Designing a nanobody against an Aquimarina lipoyl-binding domain-containing protein

Target sequence: METQEEKIMKELIKMPSAMEEPMRIGDICHLRNSKVKKGDIIIIIESENYYMEIEAPINGLIQYNVEKNQLVMTGDLLCTIDKEQDIRI

Starting nanobody: QVQLQESGGGLVQAGGSLRLSCAASGGLSSNANYGWFRQAPGKEREFVAASRAAGGTLYYADSVRGRFTISRDNAKNTVYLEMNSLKPEDTAVYYCAANEDPDSPTIFTGNYDFWGQGTQVTVSS

Backbone model:
């Protein structure tokens, strides 16, 4: 019943608590479907007085669910990272 | 029992750089959130930067964009504020703060459990 697709771990990165809302996506820091490493800055999100740098929590392939200048609120899905693992039988 | 000790402040000319350190002791976990705040004479304390716990978010006041960087070294239980391109308006006492609530919604509002004594930063023109 086990498949390699079922072993892939996906991390959801959601908009964290913000000082001002809505905020705007200021930068999509990597190419879509590219590799990122834990700690890489992956999204910059801005408001008039504050900004946030979102770090990758894991290594993996990044898929963005937002685009530059899109307005976002706490809890919105920003991107997903498919964990970099080689799962074999 | 938790203590925070800032260091690295001083007098510097405009355009200069300083690195502030905040050493944590007394059992503060690697999952703590850290913040930097500053207070200039006659002004209210204001948020500068924060680091939410591991896998987290870095937060900055827009006034320090591109000039200040927060980082942490969990092996040393230390958080840093690297300050570049300093301006006279950056003159203030800088405070390190921490809390242990990984889900805290108030990381930028000054509702931290632990505070350092502050370090003076003076930027001359």
């Amino acid at each position: 019943m086990e498949t390699q697709e079922e072993k892939i771990m996906k991390e959801l990165i959601k908009m964290p608590s913000a000082m001002e809302e809505p905020m705007r996506i200021g930068d999509i820091c990597h190419l879509r479907n590219s590799k990122v490493k834990k700690g890489d800055i992956i999204i910059i999100i801005e408001s008039e007085n504050y900004y946030m740098e979102i770090e990758a929590p894991i290594n993996g392939l990044i898929q963005y669910n937002v685009e530059k200048n899109q307005l976002v609120m706490t809890g919105d899905l920003l991107c997903t990272i498919d964990k970099e693992q080689d799962i074999r039988i | 029992q938790v203590q925070l000790q800032e260091s690295g402040g001083g007098l510097v000319q405009a355009g200069g750089s300083l690195r502030l350190s905040c050493a944590a002791s007394g059992g503060l976990s690697s999952n703590a959130n850290y913040g930097w705040f500053r207070q200039a004479p006659g002004k209210e304390r204001e948020f500068v930067a924060a680091s939410r716990a591991a896998g987290g978010t870095l937060y900055y006041a827009d006034s320090v964009r591109g000039r200040f960087t927060i980082s942490r070294d969990n092996a040393k239980n230390t958080v840093y504020l690297e300050m570049n391109s300093l301006k006279p308006e950056d003159t203030a006492v800088y405070y390190c703060a921490a809390n242990e609530d990984p889900d805290s919604p108030t990381i930028f509002t000054g509702n931290y459990d632990f505070w350092g004594q502050g370090t003076q930063v003076t930027v001359s023109s």

The site comprises a target strand, Tyr50 to Glu55, the Met15 to Met19 loop and neighbouring residues. At the start, the nanobody's Leu58, Tyr60 and Asp62 form backbone hydrogen bonds with the target's Glu53, Tyr51 and Asn49, and its Arg65 forms a salt bridge with Glu46. Its CDR2 and CDR3 loops both reach the target loop.

All structures and binding effects here come from a prediction model, not from laboratory measurement. Residues are numbered sequentially along each chain, without an antibody numbering scheme. Mutations are always in the nanobody, and the partners they touch are the target's. Each trial is compared with the current lead, initially the starting design.

Trial 1. What does G56H+T57H do in CDR2, where Gly56 grazes the target's Glu55 and Thr57 rests on Pro16, Met52 and Ile54?

Prediction: Computed binding is about the same, so the starting design stays. His56 gains a backbone hydrogen bond with Glu55 and packs on the target's Pro57. However, His57 loses Met52, and the nanobody's Tyr59 loses its hydrogen bond to Ser17. Gains and losses may cancel.

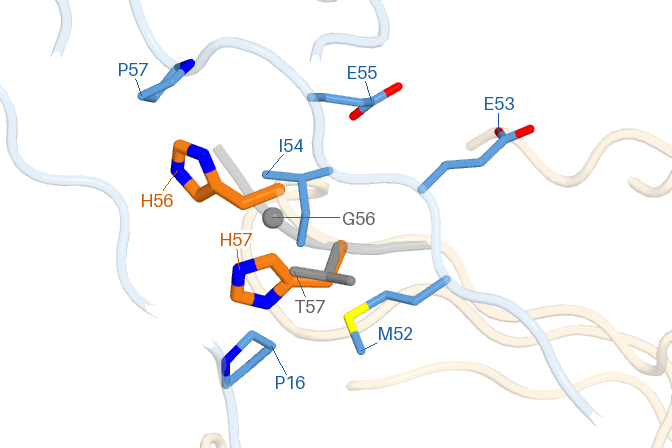
G56H+T57H near the target's Pro16, Met52, Ile54, Glu55 and Pro57, with old side chains gray, new ones orange and target residues blue. In every panel, a dashed line is a polar contact in that particular model; some don't hold up in repeat predictions, and the text doesn't count them.

Trial 2. Gly56 hardly meets the target, while Leu58 bonds to the Glu53 backbone and leans on Glu55. How does G56K+L58F fare?

Prediction: The modelled interface is about as good as before, and neither mutation is kept. Phe58 reproduces leucine's contacts. Lys56 makes the backbone bond with Glu55 but sits near the target's Lys38, where like charges may offset that gain.

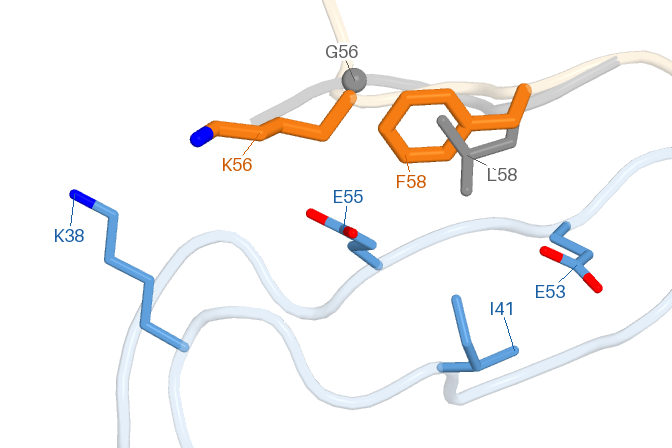
G56K+L58F with the target's Lys38, Glu53 and Glu55.

Trial 3. Tyr59 hydrogen-bonds to the target's Ser17 backbone and packs on Met52, while Phe108 in CDR3 covers Ala18 and Met19. What follows from Y59H+F108V?

Prediction: Predicted binding is weaker, and the pair is dropped. His59 keeps Met52 but loses Ser17, which now bonds to the nanobody's Arg52. Val108 leaves the loop for the target's Tyr50. Smaller side chains may cover this nonpolar patch less well, though neither mutation is tested alone.

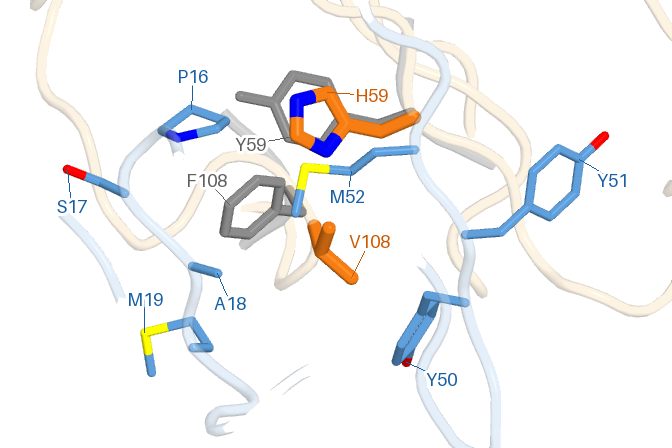
Y59H+F108V among the target's Ser17, Ala18, Met19, Tyr50 and Met52.

Trial 4. What about G56S alone, at the glycine that brushes the target's Glu55?

Prediction: G56S is predicted to strengthen binding and becomes the current lead. Ser56 packs on Glu55 and bonds with its backbone, extending the pairing along the strand. That bond also appears in trials 1 and 2 without a net gain, so serine may help by supplying it at little cost elsewhere.

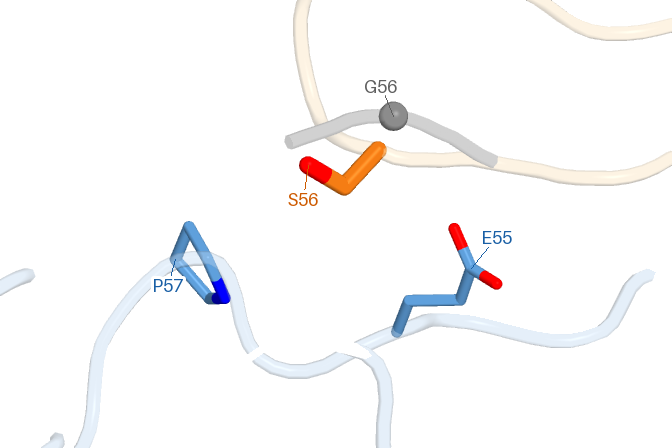
G56S beside the target's Glu55 and Pro57.

Trial 5. In CDR3, Pro105 has no lasting target contact and Phe108 lies on Ala18 and Met19. What is the effect of P105N+F108P?

Prediction: Computed binding goes up, and both mutations join the current lead. Asn105 makes no stable contact here, and Pro108 touches only Met19, so the contacts do not explain the gain. Moving a proline may favor a more suitable loop shape.

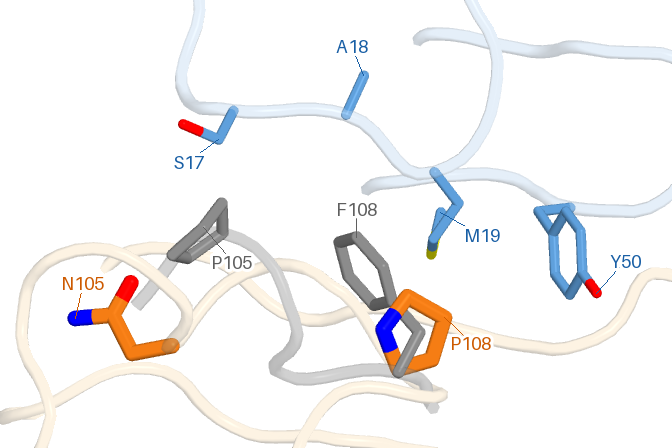
P105N+F108P near the target's Ser17, Ala18 and Met19.

Trial 6. Gly55 sits clear of the target, and Ser56 bonds to the Glu55 backbone. How does G55D+S56N compare?

Prediction: The modelled interface deteriorates sharply, and the current lead stands. Asp55 only grazes Pro16, and Asn56 loses the backbone bond. The nanobody's Asn105 gains a hydrogen bond to Ser17, but its Asp62 stops packing on Asn49 and its Pro108 leaves Met19. Losses this widespread suggest a shifted fit.

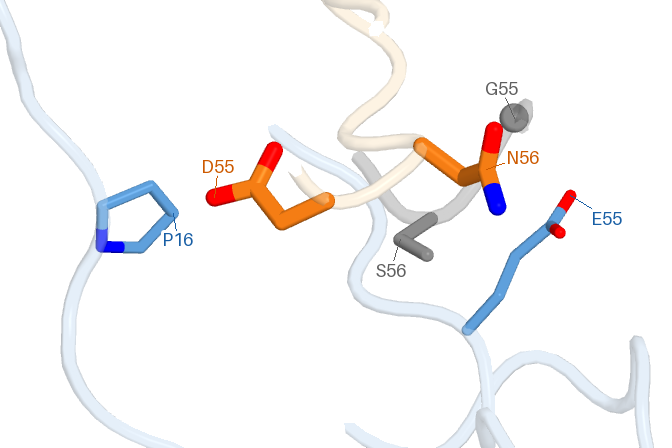
G55D+S56N with the target's Pro16 and Glu55.

Trial 7. Ser56 pairs with the target's Glu55, while Tyr59 bonds to Ser17 and now lies on Met19 and Met52. What does S56H+Y59W bring?

Prediction: This design is predicted to bind better and becomes the current lead. His56 keeps the backbone bond and packs on the target's Glu55 and Pro57. Trp59 gives up the Ser17 bond but spans Ala18, Met19, Met23 and Met52. The nanobody's Ile107 also reaches Met19, while its Thr57 loses Pro16 and Ile54 and its Tyr60 loses Glu53. A broad ring plausibly suits the methionine-rich patch, though either mutation could contribute.

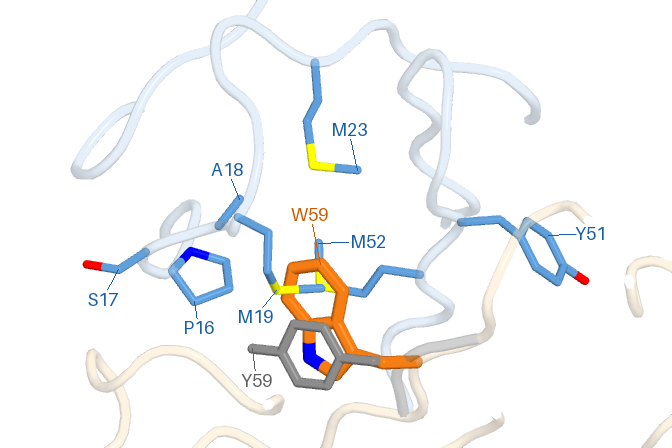
Y59W among the target's Ala18, Met19, Met23 and Met52.

Trial 8. In the current lead, Gly55 skims the target's Ile54 and the backbone of Asn105 bonds to Ser17. What happens with G55D+N105K?

Prediction: Predicted binding holds roughly level, and the pair is not kept. Asp55 packs on Pro16 and the nanobody's Thr109 meets Tyr50, while Lys105 has no lasting contact. Aspartate seems tolerable at 55 here, hinting that S56N, or the combination, caused the drop in trial 6.

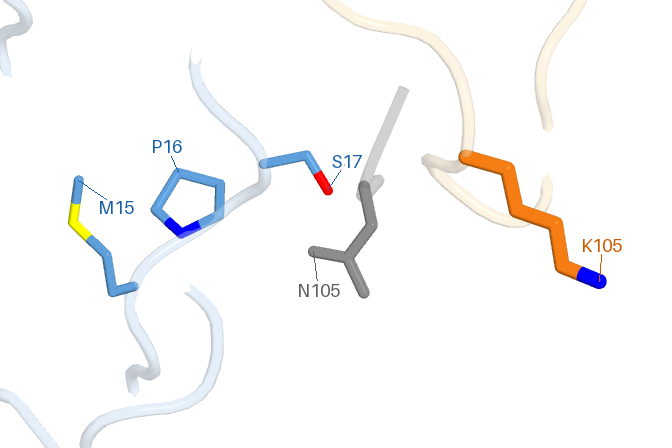
N105K near the target's Met15, Pro16 and Ser17.

Trial 9. How does G55D+L58Y fare, given Gly55's light touch on the target's Ile54 and Leu58's contacts with Glu53 and Glu55?

Prediction: Computed binding barely moves, so the current lead remains. Asp55 again meets Pro16. Tyr58 keeps leucine's contacts, reaches Ile41 and hydrogen-bonds to Glu55. Meanwhile the nanobody's His56 stops packing on Glu55 and its Asn105 releases Ser17, so the additions may merely replace what is lost.

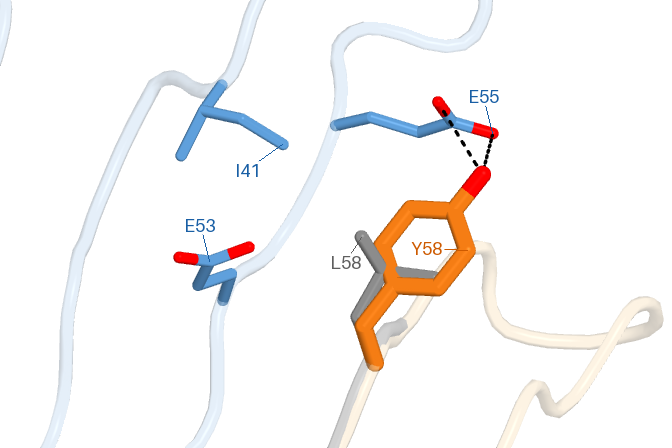
L58Y with the target's Ile41, Glu53 and Glu55.

Trial 10. His56 bonds to the target's Glu55 backbone and packs on Glu55 and Pro57. What does H56P do?

Prediction: H56P is predicted to weaken binding and is set aside. Pro56 retains all those contacts, and the nanobody's Tyr60 regains Glu53, so the contacts offer no explanation. Proline's constrained backbone may strain this part of CDR2.

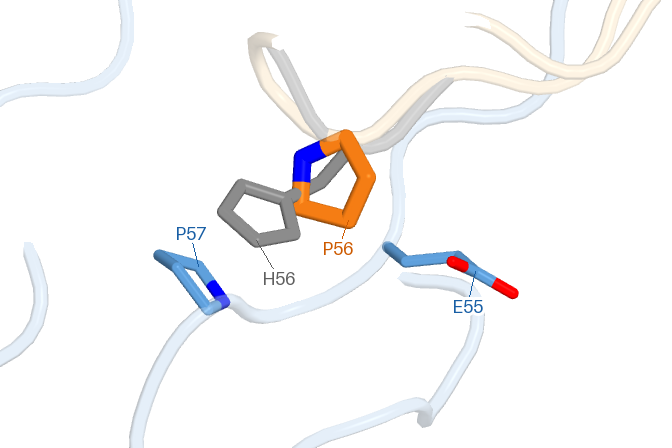
H56P beside the target's Glu55 and Pro57.

Trial 11. Asn105 meets the target's Ser17 through a backbone hydrogen bond. What comes of the longer amide in N105Q?

Prediction: Predicted binding is essentially unchanged, and asparagine stays. Gln105 makes no persistent contact. As in trial 8, the Ser17 bond goes without an evident penalty, suggesting that it contributes little.

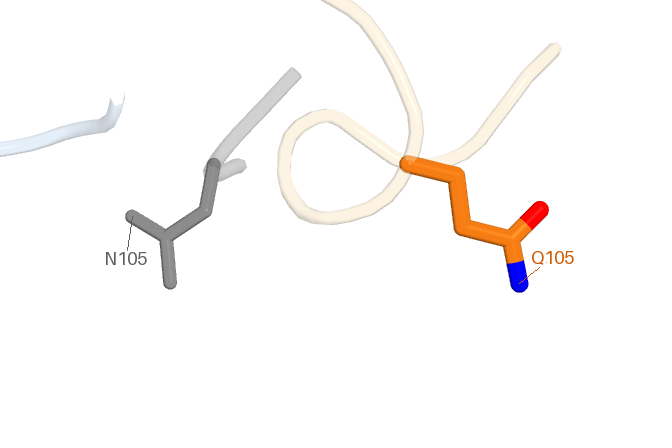
N105Q, with the old binder overlaid on the new pose and no target residue near enough to draw.

Trial 12. Thr57 rests on the target's Met52, and Leu58 lies along Glu53 and Glu55. What is the result of T57G+L58E?

Prediction: Computed binding goes down steeply, and both mutations are discarded. Gly57 loses Met52 and only brushes Glu53 and Ile54. Glu58 keeps its backbone bond but places a negative charge beside Glu53 and Glu55, and the nanobody's His56 loses its hold on Glu55 and Pro57. Repulsion and a looser backbone could both be responsible.

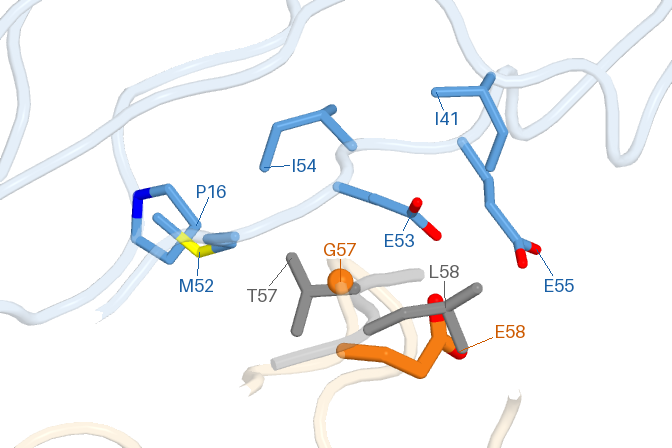
T57G+L58E along the target's Met52, Glu53, Ile54 and Glu55.

Trial 13. Thr106 in CDR3 makes only glancing contact with the target's Ser17. How does T106R compare?

Prediction: The variant is predicted to bind worse, so threonine stays. Arg106 finds no steady partner, and the nanobody's Asn105 loses its Ser17 bond. That loss is tolerated in trial 11, so the contacts leave the result unexplained; a long, charged side chain may unsettle the loop.

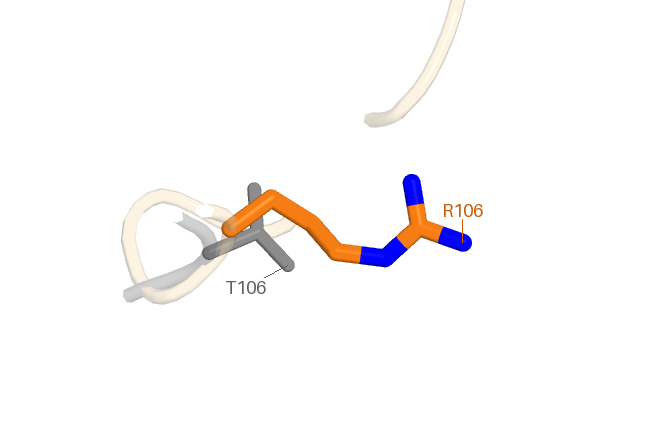
T106R, with the old binder superimposed on the new pose and no target residue within drawing range.

Trial 14. Ile107 packs against the target's Met19. What does the smaller, more polar residue of I107T do?

Prediction: The modelled interface neither improves nor deteriorates appreciably, and isoleucine is retained. Thr107 keeps Met19 and adds Ser17 and Ala18. Both side chains branch close to the backbone, which may let them fill this spot similarly.

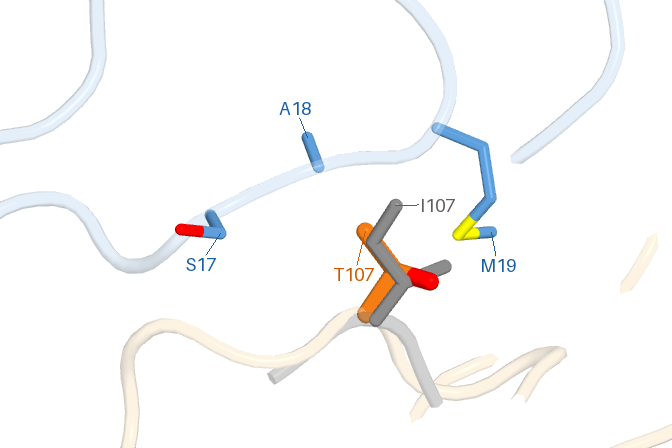
I107T against the target's Ser17, Ala18 and Met19.

Trial 15. With Thr57 on the target's Met52 and Asn105 bonded to Ser17, what does T57K+N105H change?

Prediction: Predicted binding is much weaker, and the current lead is unaltered. Lys57 packs on Pro16 and Met52, and His105 on Ser17. However, the nanobody's Trp59 and Pro108 both leave Met19, and its His56 stops packing on Glu55. Since position 105 accepts other substitutions, a charge in the nonpolar surroundings of 57 is the likelier cause.

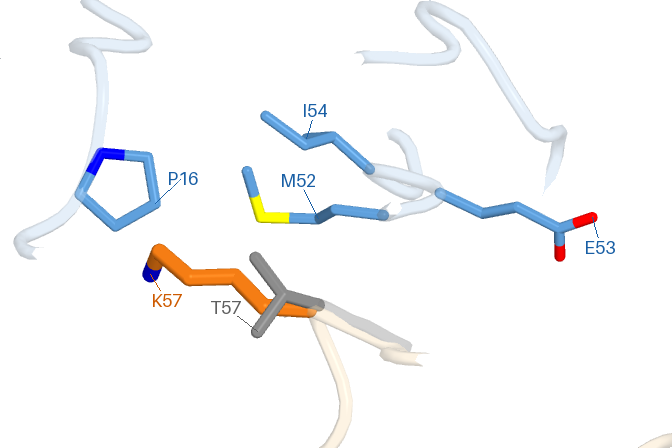
T57K near the target's Pro16, Met52 and Ile54.

Trial 16. His56 contacts the target's Glu55 and Pro57, and Pro108 sits on Met19. Where does H56D+P108L lead?

Prediction: The pair is predicted to weaken binding and is not adopted. Asp56 keeps the backbone bond but loses its packing and brings a like charge close to Glu55. Leu108 touches Met19 and Tyr50, while the nanobody's Trp59 and Ile107 lose Met19. Either repulsion or rearranged packing could account for the decline.

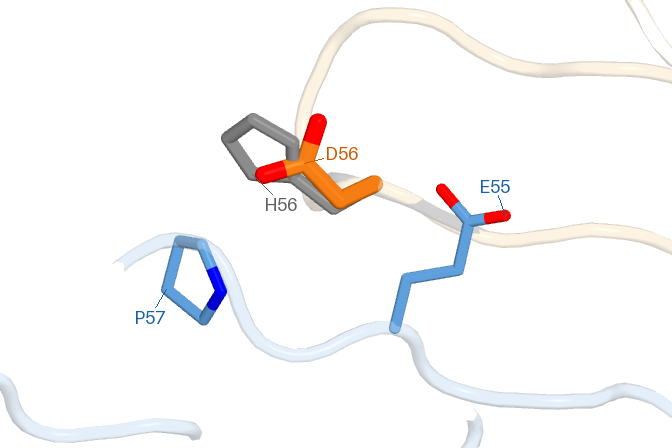
H56D beside the target's Glu55 and Pro57.

Trial 17. What does T57P do on its own, replacing the threonine that rests on the target's Met52?

Prediction: The modelled interface deteriorates greatly, so threonine remains. The new proline touches Pro16, Met52 and Ile54, yet the nanobody's His56 loses its backbone bond with Glu55 and its Leu58 stops packing there. Proline probably distorts the stretch that pairs with the target strand, outweighing its added packing.

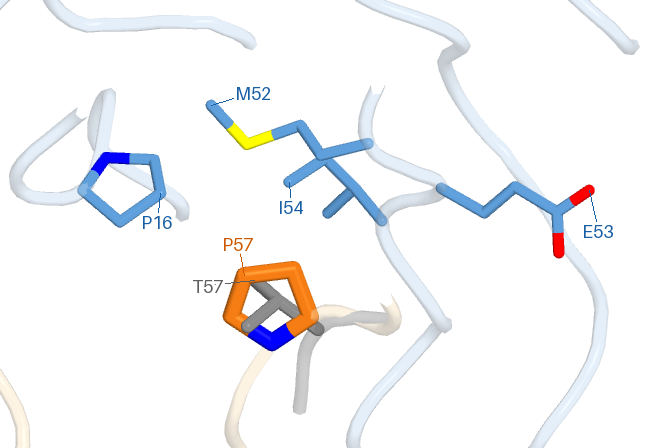
T57P among the target's Pro16, Met52, Glu53 and Ile54.

Trial 18. His56 lies on the target's Glu55 and Pro57, while Trp59 covers Ala18, Met19, Met23 and Met52. How does H56Y+W59L fare?

Prediction: Computed binding goes down, and neither mutation is carried forward. Tyr56 reproduces histidine's contacts. Leu59 keeps Met52 and adds Tyr50 but leaves Ala18, Met19 and Met23. Lost coverage is the likelier reason, echoing the smaller residue at 59 in trial 3, although Tyr56 may play a part.

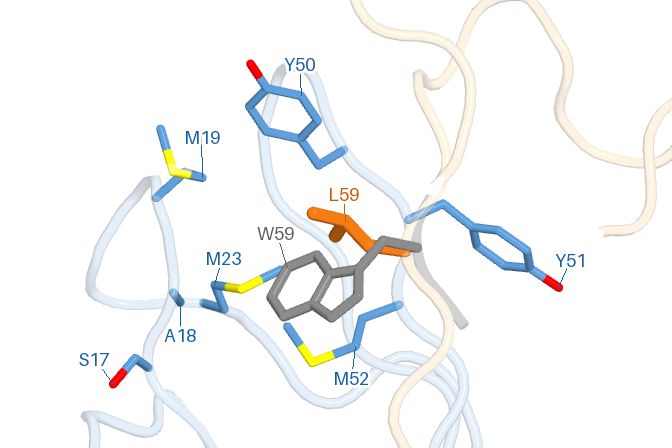
W59L with the target's Ala18, Met19, Met23, Tyr50 and Met52.

Trial 19. Gly55 just reaches the target's Ile54, and Ser104 just reaches Pro16. What follows from G55V+S104A?

Prediction: Predicted binding stays about level, and the current lead is kept. Neither Val55 nor Ala104 makes a lasting contact, so both positions appear peripheral.

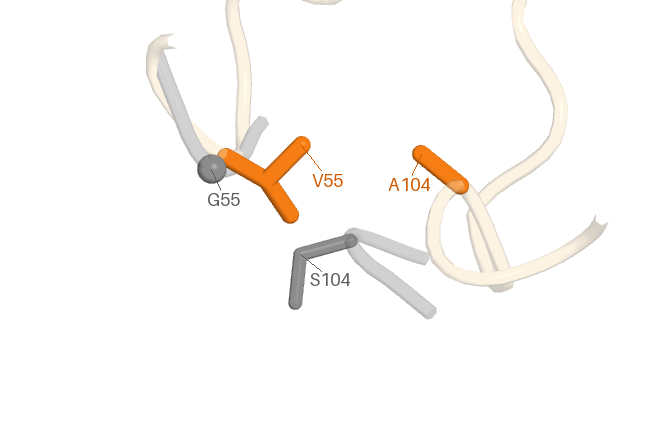
G55V+S104A, with no target residue close enough to be shown.

The best design overall comes from trial 7 and carries G56H+Y59W+P105N+F108P. It is predicted to bind far better than the starting nanobody, and its interface is modelled with confidence.

Final sequence: QVQLQESGGGLVQAGGSLRLSCAASGGLSSNANYGWFRQAPGKEREFVAASRAAGHTLWYADSVRGRFTISRDNAKNTVYLEMNSLKPEDTAVYYCAANEDPDSNTIPTGNYDFWGQGTQVTVSS

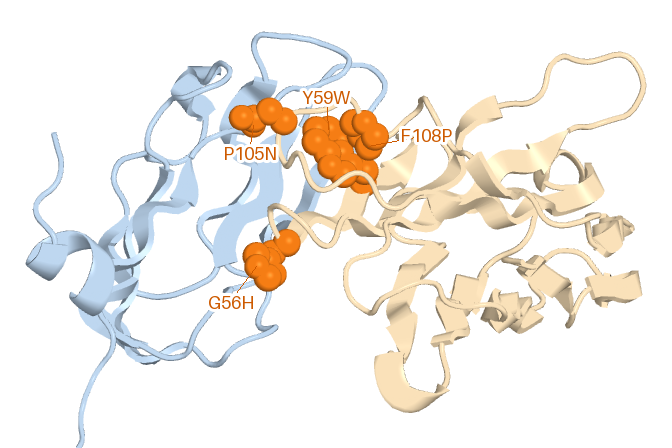
The whole final complex, with the target pale blue, the binder pale orange and side chains that differ from the start as orange spheres.

What does this target want from a binder? The predictions favor backbone pairing along its exposed strand, with nanobody positions 56, 58, 60 and 62 meeting the target's Glu55, Glu53, Tyr51 and Asn49. Histidine or serine suits 56, threonine suits 57, and leucine suits 58, where aromatic rings also appear tolerated. The nanobody's Phe47 on Tyr50 and its Arg65 salt bridge to Glu46 persist, although no framework residue is varied.

The predictions also favor broad nonpolar coverage of the target's methionines. Tryptophan at 59 spans Ala18, Met19, Met23 and Met52, while the nanobody's Ile107, Pro108 and Thr109 gather around Met19. Positions 55, 104 and 105 seem more permissive.

They disfavor proline at 56 or 57 and arginine at 106. On the less certain evidence of paired mutations, they also disfavor acidic residues at 56 or 58 beside the target's glutamates, asparagine at 56, glycine or lysine at 57, and smaller side chains at 59. Across these models, an added contact is of little value if it disturbs the strand pairing or uncovers Met19.